# Reshaping an antibody Fv against a colicin D immunity domain protein

Target, a colicin D immunity protein domain-containing protein from Pseudomonadota: MSSIEWLEPYILLVTQFVVGEVTAGQFEASYMDMFKNESREIPDDIYDVLNDLFSDVDAYCGDPDLRGDEDLDELTLLSRAKEALRKLT

Starting Fv: VH: EVQLVQSGAEVKKPGESLKISCKGSGYTFIYAAIGWVRQMPGKGLEWMGLIIIILSKIEYSPSFQGQVTISADKSITTAYLQWSSLKASDTAMYYCAREGGLVFFGLDSWGQGTLVTVSS VL: DIVMTQTPLSSPVTLGQPASISCRSSQSLVDGNGITYLSWLQQRPGQPPRLLIYEVSNRASGVPDRFSGSGAGTDFTLKISRVEAEDVGVYYCMQSLQRPSTFGGGTKVEIK

Predicted starting complex, target first:
């Protein structure tokens, strides 16, 4: 299952966010699109990491006036992205 | 097993150029960063900079910006540190180290070091 | 740059006795999620550095449990519960919250 080529776009996008090359909003849009269009059967351990990050992205709310208690701010999303990278790499 | 194997010791004169290497194995090279650390004789550790391989993004410590060049060749899983014009004050041990998690925690694997001696 | 200050500079210790090394950062090492980017490295004589502890208190693979890390915010401690001959060397704290990453000045542990 070590298909680095299919995992690489996820690693690239998450890395771009973590180092500040894309904004949280850009990351949200791109990650949601990439994961929603993922059709390949992914090993369970990798899928769990990608899916946990998807849940974090889905819970992200950039507008503090709209953000509820269970929503994530940008700094929290950033920390979750760092954790995902740690697990995937 | 993660391994970082560095090129051998160098004895150089001031003004000469030098490129030292760090070859990684036992992990997916593009999923980590490679950092460079200087240790002058009898002194502590100094973070020089790193390369985030998947982005080809290089970040330097301000103390080393413009003093060295960091690069990598993905095809042979090798990172490099180079000087265009060595100074006697560049005499030191140089380590490469892998930054696991790509940029945000300790240097979890280290090369054996490359001793660079610059003297007239 | 974040300044990392270690004390003591040297810690001579009797075999089997504890050692304690302090590290202070010039600003908090905690990010917005409560993750603290503080590591400890060990450098034995004539060897490259080795990661001992990451994120304040997590031992790296293969590190004996006589090593423990603690602390919060700006104040951190590495403890060796019973010093063994193989523990001789220089210990560094390191922050990786912001670039450039920076190291403490080192603490030499030696057997007296």
């Amino acid at each position: 299952m070590s298909s680095i080529e299919w995992l690489e776009p996820y690693i690239l996008l998450v890395t771009q966010f973590v180092v500040g090359e894309v904004t949280a909003g850009q990351f949200e849009a791109s990650y949601m699109d990439m994961f929603k269009n993922e059709s390949r059967e992914i090993p369970d351990d990798i899928y769990d990491v990608l899916n946990d990050l998807f849940s974090d992205v889905d819970a992200y709310c950039g507008d503090p006036d709209l953000r509820g208690d269970e929503d994530l701010d940008e700094l929290t999303l950033l920390s979750r992205a760092k954790e995902a990278l740690r697990k995937l790499t | 097993e993660v391994q970082l194997v560095q090129s051998g010791a160098e004895v150089k004169k001031p003004g000469e150029s030098l490129k030292i290497s760090c070859k990684g194995s036992g992990y997916t090279f593009i999923y980590a960063a490679i950092g460079w650390v200087r240790q002058m004789p009898g002194k502590g550790l100094e973070w020089m900079g790193l390369i985030i391989i998947i982005l080809s993004k290089i970040e330097y410590s301000p103390s080393f910006q413009g003093q060295v060049t960091i690069s990598a060749d993905k095809s042979i899983t090798t990172a490099y540190l180079q000087w265009s014009s060595l100074k006697a004050s560049d005499t030191a041990m140089y380590y490469c180290a892998r930054e696991g998690g790509l940029v945000f925690f300790g240097l979890d694997s280290w090369g054996q070091g490359t001793l660079v001696t610059v003297s007239s | 740059d974040i300044v990392m200050t270690q004390t003591p500079l040297s810690s001579p210790v009797t075999l089997g006795q504890p050692a304690s090394i302090s590290c202070r950062s010039s600003q908090s090492l905690v990010d917005g999620n409560g993750i603290t980017y503080l590591s400890w490295l060990q450098q034995r004589p004539g060897q490259p550095p080795r990661l001992l502890i990451y994120e304040v208190s997590n031992r790296a693979s293969g590190v004996p449990d006589r090593f423990s890390g603690s602390g919060a915010g700006t104040d951190f401690t590495l403890k060796i519960s019973r010093v063994e001959a193989e523990d001789v060397g220089v210990y560094y704290c390191m922050q990786s919250l912001q670039r450039p990453s920076t190291f403490g000045g080192g603490t030499k542990v030696e057997i007296k």

The site spans two helical stretches of the target, I4 to V19 and S79 to R86, with E21 and T89 in adjoining loops. Antibody residues carry a VH or VL label, and numbering runs sequentially along each chain. All structures and binding outcomes here come from computation, with none measured. The starting Fv is the initial working design, and each candidate is built on and compared with the working design of the moment.

## The VH loops and the N-terminal helix

VH L55D/G106D is predicted to weaken binding. VH L55 rests against target T15, whereas the aspartate meets L12 and lies near E21, where like charges probably repel. VH Y31 also loses its backbone hydrogen bonds to the target. VH position 106 makes no lasting contact in either form, though it could contribute indirectly.

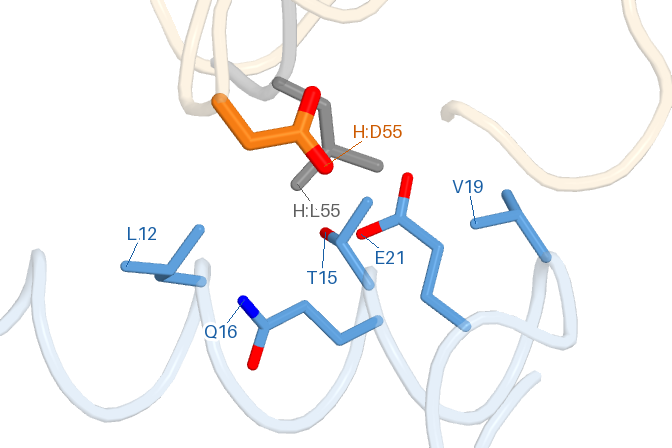
VH L55D near target L12, T15, Q16, V19 and E21, with the old side chain gray, the new one orange and target residues blue. Each close-up shows one of several predicted models, with close polar atoms joined by dashes; a bond that most other predictions lack is treated as absent in the text.

Combining VH Y31F/I54Y with VL N33E gives a large predicted loss. The swaps remove a hydroxyl from VH Y31, enlarge the VH residue lying on target I11, L12 and T15, and add a charge near target S79. No reliable pose emerges, so contacts cannot identify the cause.

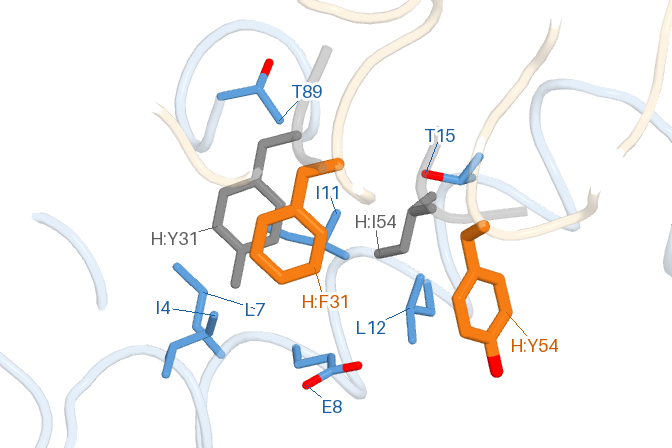
VH Y31F/I54Y with target I4, L7, E8, I11, L12, T15 and T89.

With VH Y31N/K57V, predicted affinity falls. VH Y31 hydrogen-bonds to the backbone of target I4 and E8 and covers E8, I11 and T89; the smaller asparagine keeps only T89. Valine gives up both the salt bridge from VH K57 to target E21 and its contact with V19. Either loss could matter.

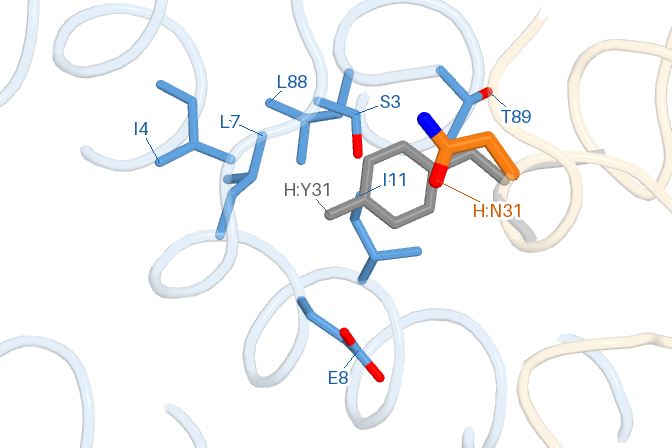
VH Y31N with target residues including I4, E8, I11 and T89.

VH I54Y/L102A with VL D31E is predicted to be severely damaging. Tyrosine may crowd the helix, while alanine shortens a side chain that reaches target T15 and L85. VL D31 only grazes the target to begin with. The modelled complex is too uncertain to test these explanations.

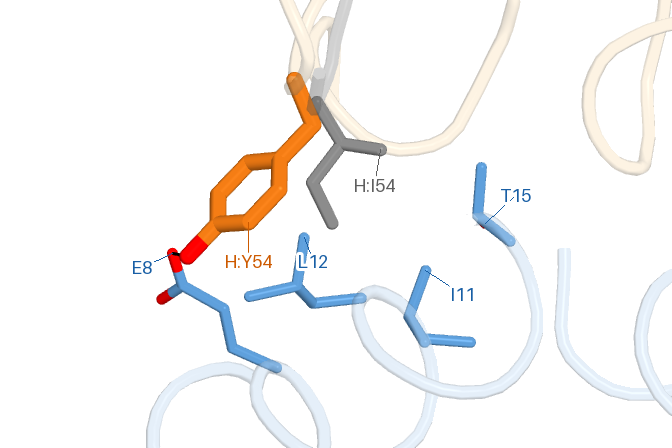
VH I54Y beside target E8, I11, L12 and T15.

VH K57R/V103L with VL I35Y is predicted to strengthen binding and becomes the working design. VH R57 keeps the contacts with target V19 and E21, VH L103 skims V19, and VL Y35 extends lightly to target E83 and R86. VH L55 gains target Q16, but VL E55 loses its salt bridge to R86. These mixed changes single out no one swap.

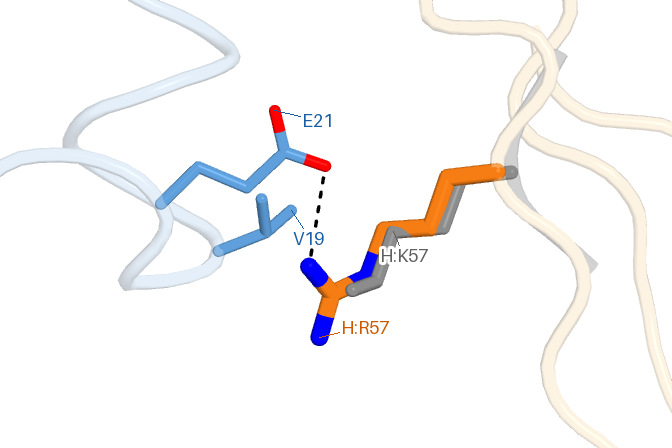
VH K57R beside target V19 and E21.

## The hydrophobic patch and its borders

Predicted affinity falls steeply for VH Y31F/L55S with VL N33R. Serine removes much of a side chain lying across target T15, Q16 and V19, and arginine adds bulk and charge near target S79. Without a dependable pose, neither effect can be separated from that of the lost tyrosine hydroxyl.

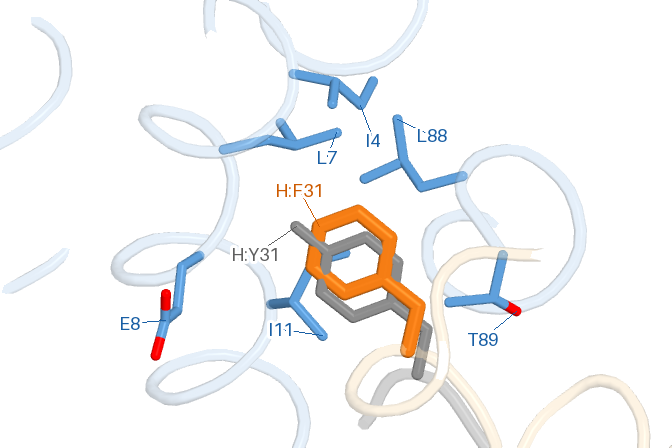
VH Y31F among target I4, L7, E8, I11, L88 and T89.

Pairing VH I54S with VL N33Y is predicted to weaken binding greatly. The serine loses target I11 and only brushes L12 and T15. The tyrosine spreads over target L75, T76, L78 and S79 and hydrogen-bonds to the L75 backbone. Extra contact at this edge apparently cannot replace hydrophobic packing on the helix, though the tyrosine may carry its own cost.

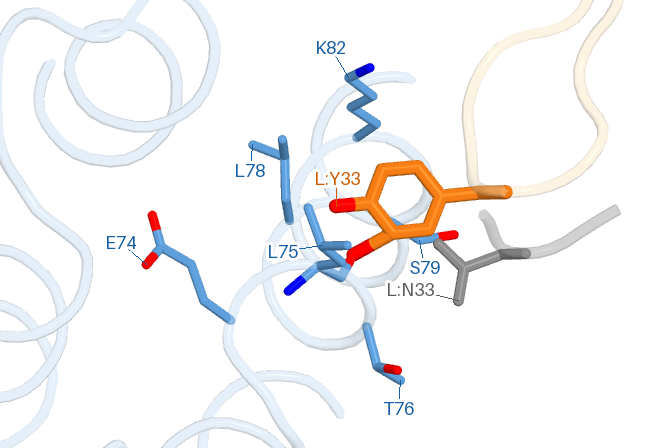
VL N33Y with target residues including L75, T76, L78 and S79.

VH I54R/F105D brings a large predicted loss. Arginine puts a charge against the largely nonpolar target patch of I11, L12 and T15, and aspartate replaces the ring lying on target R86. An acid might seem a natural partner for R86, but no trustworthy pose supports that pairing.

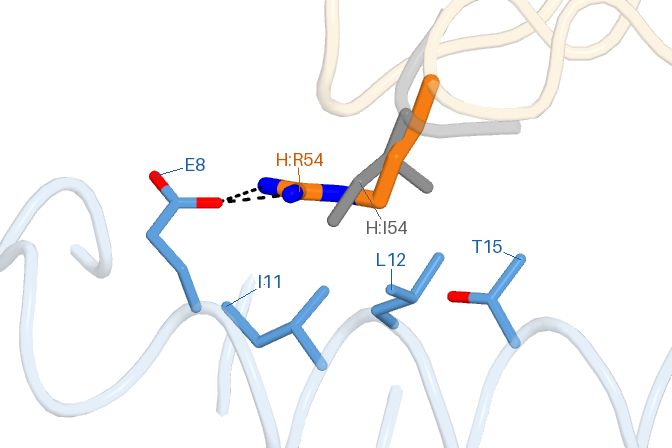
VH I54R beside target E8, I11, L12 and T15.

The candidate carrying VH I30V/Y31N and VL Y35L is predicted to be very damaging. VH V30 scarcely reaches target E8, VH N31 again holds only T89, and VL L35 makes no stable contact. The salt bridge from VL E55 to target R86 returns, but shrinking these side chains together probably sacrifices too much contact.

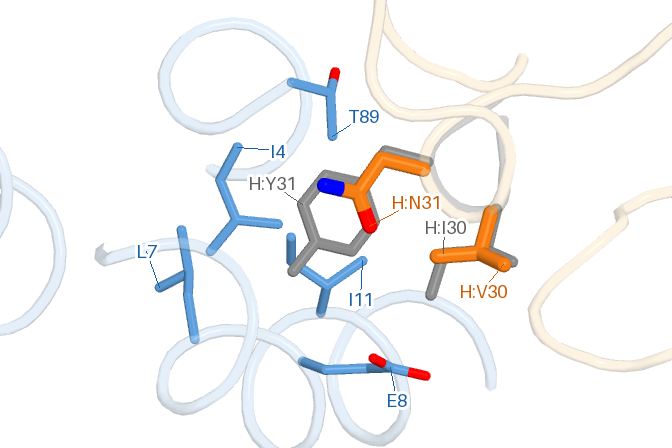
VH I30V/Y31N with target I4, L7, E8, I11 and T89.

For VH I54S/R57K, predicted affinity drops sharply. Lysine preserves the salt bridge to target E21, while serine again leaves I11 and loosens from L12 and T15. Both candidates containing VH I54S suffer large losses, which suggests that this patch needs a substantial nonpolar partner.

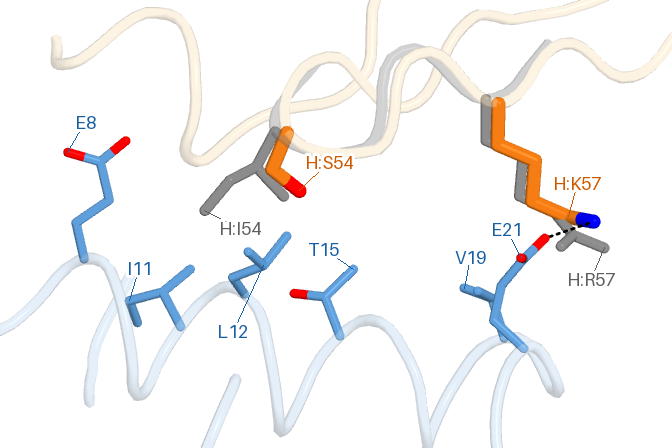
VH I54S/R57K with target E8, I11, L12, T15, V19 and E21.

VH I30D/R57N with VL Y35L yields a predicted loss. VH D30 places a negative charge beside target E8. VH N57 hydrogen-bonds to target E21 but lacks the salt bridge and the V19 contact, and VL L35 falls out of reach. A poorer charge match to the target's acids is a plausible cause.

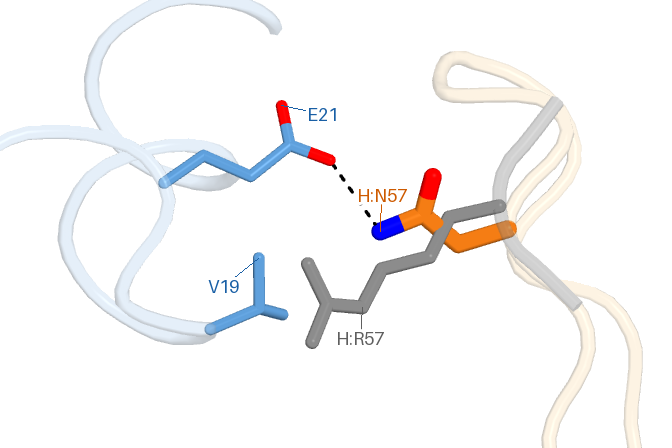
VH R57N beside target V19 and E21.

## Across the two helices

VH Y31F/F104N is predicted to be advantageous, and both swaps enter the working design. VH F31 forgoes the backbone hydrogen bonds but nestles against target I4, L7, E8, I11 and T89, a largely nonpolar setting suited to a bare ring. VH N104 trades packing against target K82 for hydrogen bonds to its backbone and to R86. Either swap may drive the gain, and the earlier losses involving VH Y31F probably owe more to its companions.

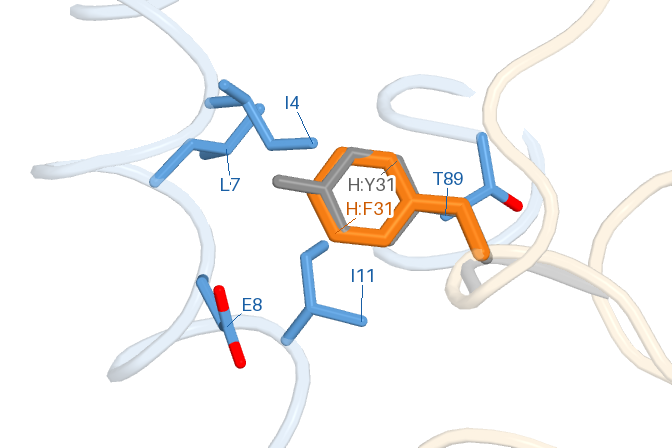
VH Y31F among target I4, L7, E8, I11 and T89.

With VL G32S/Y37Q, predicted affinity rises, and this pair is carried forward too. VL S32 only skims target S79 and K82, and VL Q37 loses the tyrosine's hydrogen bond to R86. VH N104 also loses its new contacts. The benefit may be indirect: VL N33 now hydrogen-bonds to the side chain and backbone of target S79, and VL Y35 to target E83.

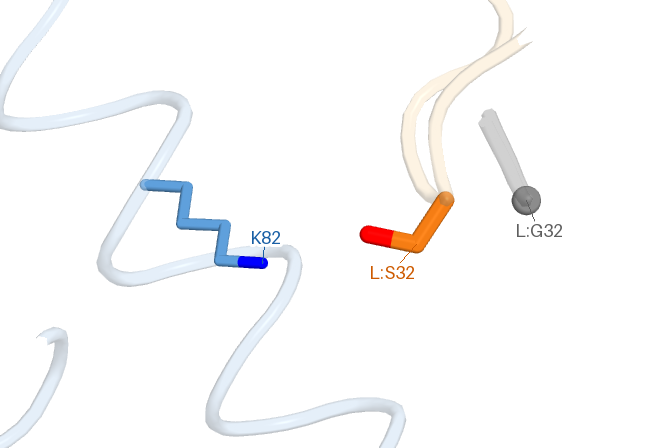
VL G32S near target K82, with the old binder laid onto the new pose.

VH I54M/F105W is predicted to weaken binding. Methionine retains target I11 and L12 but misses T15, while tryptophan fails to keep the phenylalanine's hold on target R86. VH L55 also loses target Q16. Both swaps preserve hydrophobic character, so shape appears to matter as well.

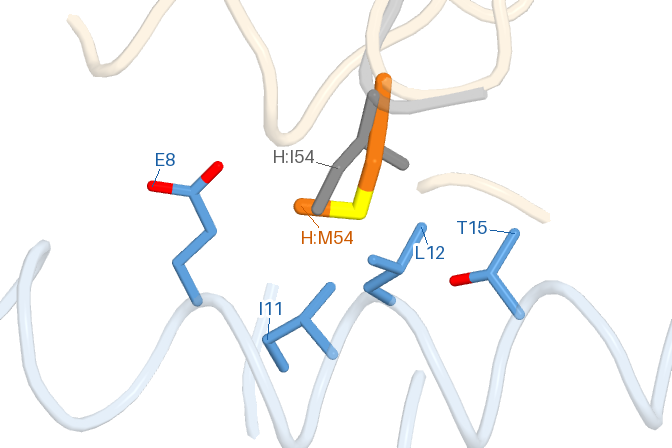
VH I54M beside target E8, I11, L12 and T15.

## The polar contacts of CDR-L1 and CDR-H2

VL N33E/Y35I produces a predicted loss. Glutamate leans on target K82 in place of the hydrogen bonds to S79. Isoleucine cannot reproduce the hydrogen bonds that VL Y35 now makes to target E83 and R86. Dismantling this polar network is the likely cost.

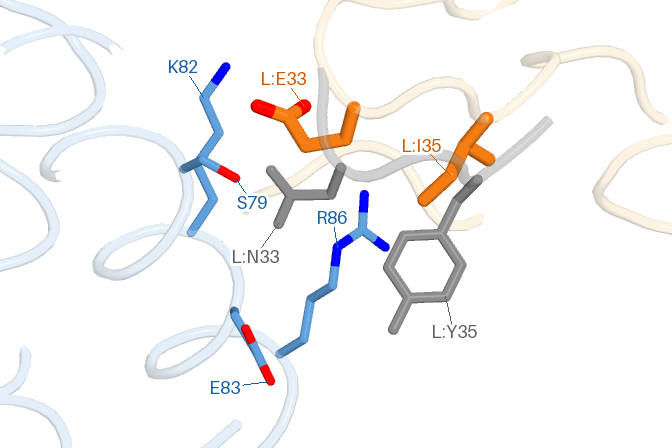
VL N33E/Y35I with target S79, K82, E83 and R86.

VH R57D with VL Y35I is predicted to be strongly damaging. The Fv adopts a different pose, in which VH D57 pairs with target R86 and VL I35 has no consistent partner. Reversing the charge opposite target E21 may disfavor the original arrangement, so the new salt bridge is no sign of improvement.

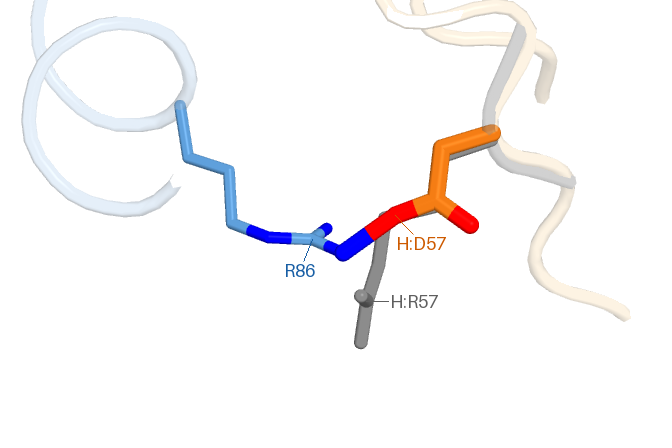
VH R57D and target R86, with the old binder laid onto the new pose.

When VH R57D accompanies VL N33E, predicted affinity again falls steeply. The pose changes here too: VH D57 pairs with target R86, while VL E33 leaves target S79 to form a salt bridge with K87, close to the acidic D52. The shared charge reversal is a likely culprit, although it is never tested alone.

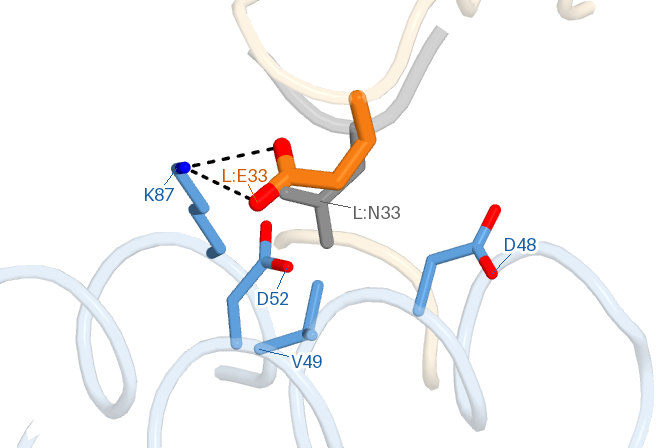
VL N33E near target D48, V49, D52 and K87, with the old binder laid onto the new pose.

## The whole interface

The best design carries VH Y31F/K57R/V103L/F104N and VL G32S/I35Y/Y37Q, a large predicted gain over the starting Fv.

Final sequence: VH: EVQLVQSGAEVKKPGESLKISCKGSGYTFIFAAIGWVRQMPGKGLEWMGLIIIILSRIEYSPSFQGQVTISADKSITTAYLQWSSLKASDTAMYYCAREGGLLNFGLDSWGQGTLVTVSS VL: DIVMTQTPLSSPVTLGQPASISCRSSQSLVDSNGYTQLSWLQQRPGQPPRLLIYEVSNRASGVPDRFSGSGAGTDFTLKISRVEAEDVGVYYCMQSLQRPSTFGGGTKVEIK

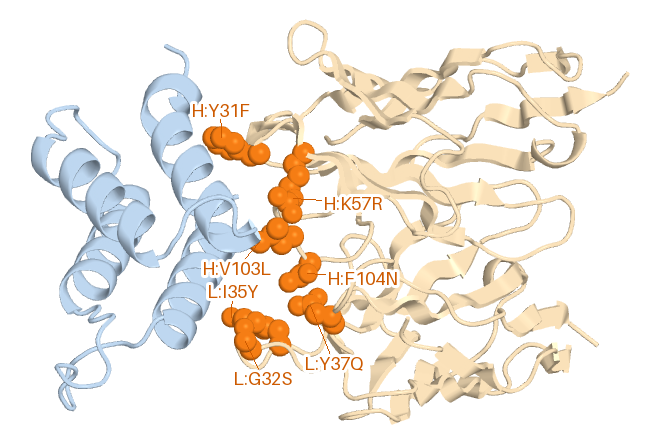
The final complex, with the target pale blue, the binder pale orange and side chains that differ from the start as orange spheres.

The predictions favor nonpolar coverage of the target's N-terminal helix. That means an aromatic ring at VH 31 against target I4, L7 and I11, isoleucine at VH 54 against I11, L12 and T15, and leucines at VH 55 and 102 around T15. VH I30 against target E8 and VH F105 against R86 extend the packing.

Around this core, they favor a positive side chain at VH 57 for target E21, asparagine at VL 33 for target S79, and tyrosine at VL 35 for target E83 and R86. VL E55 also pairs with R86 in the final model.

They disfavor acids at VH 30, 55 and 57, which face target E8 or E21, along with a small polar residue at VH 31, departures from isoleucine at VH 54, and aliphatic replacements for VL Y35. Because the swaps always come in combination, each single-position preference remains an inference.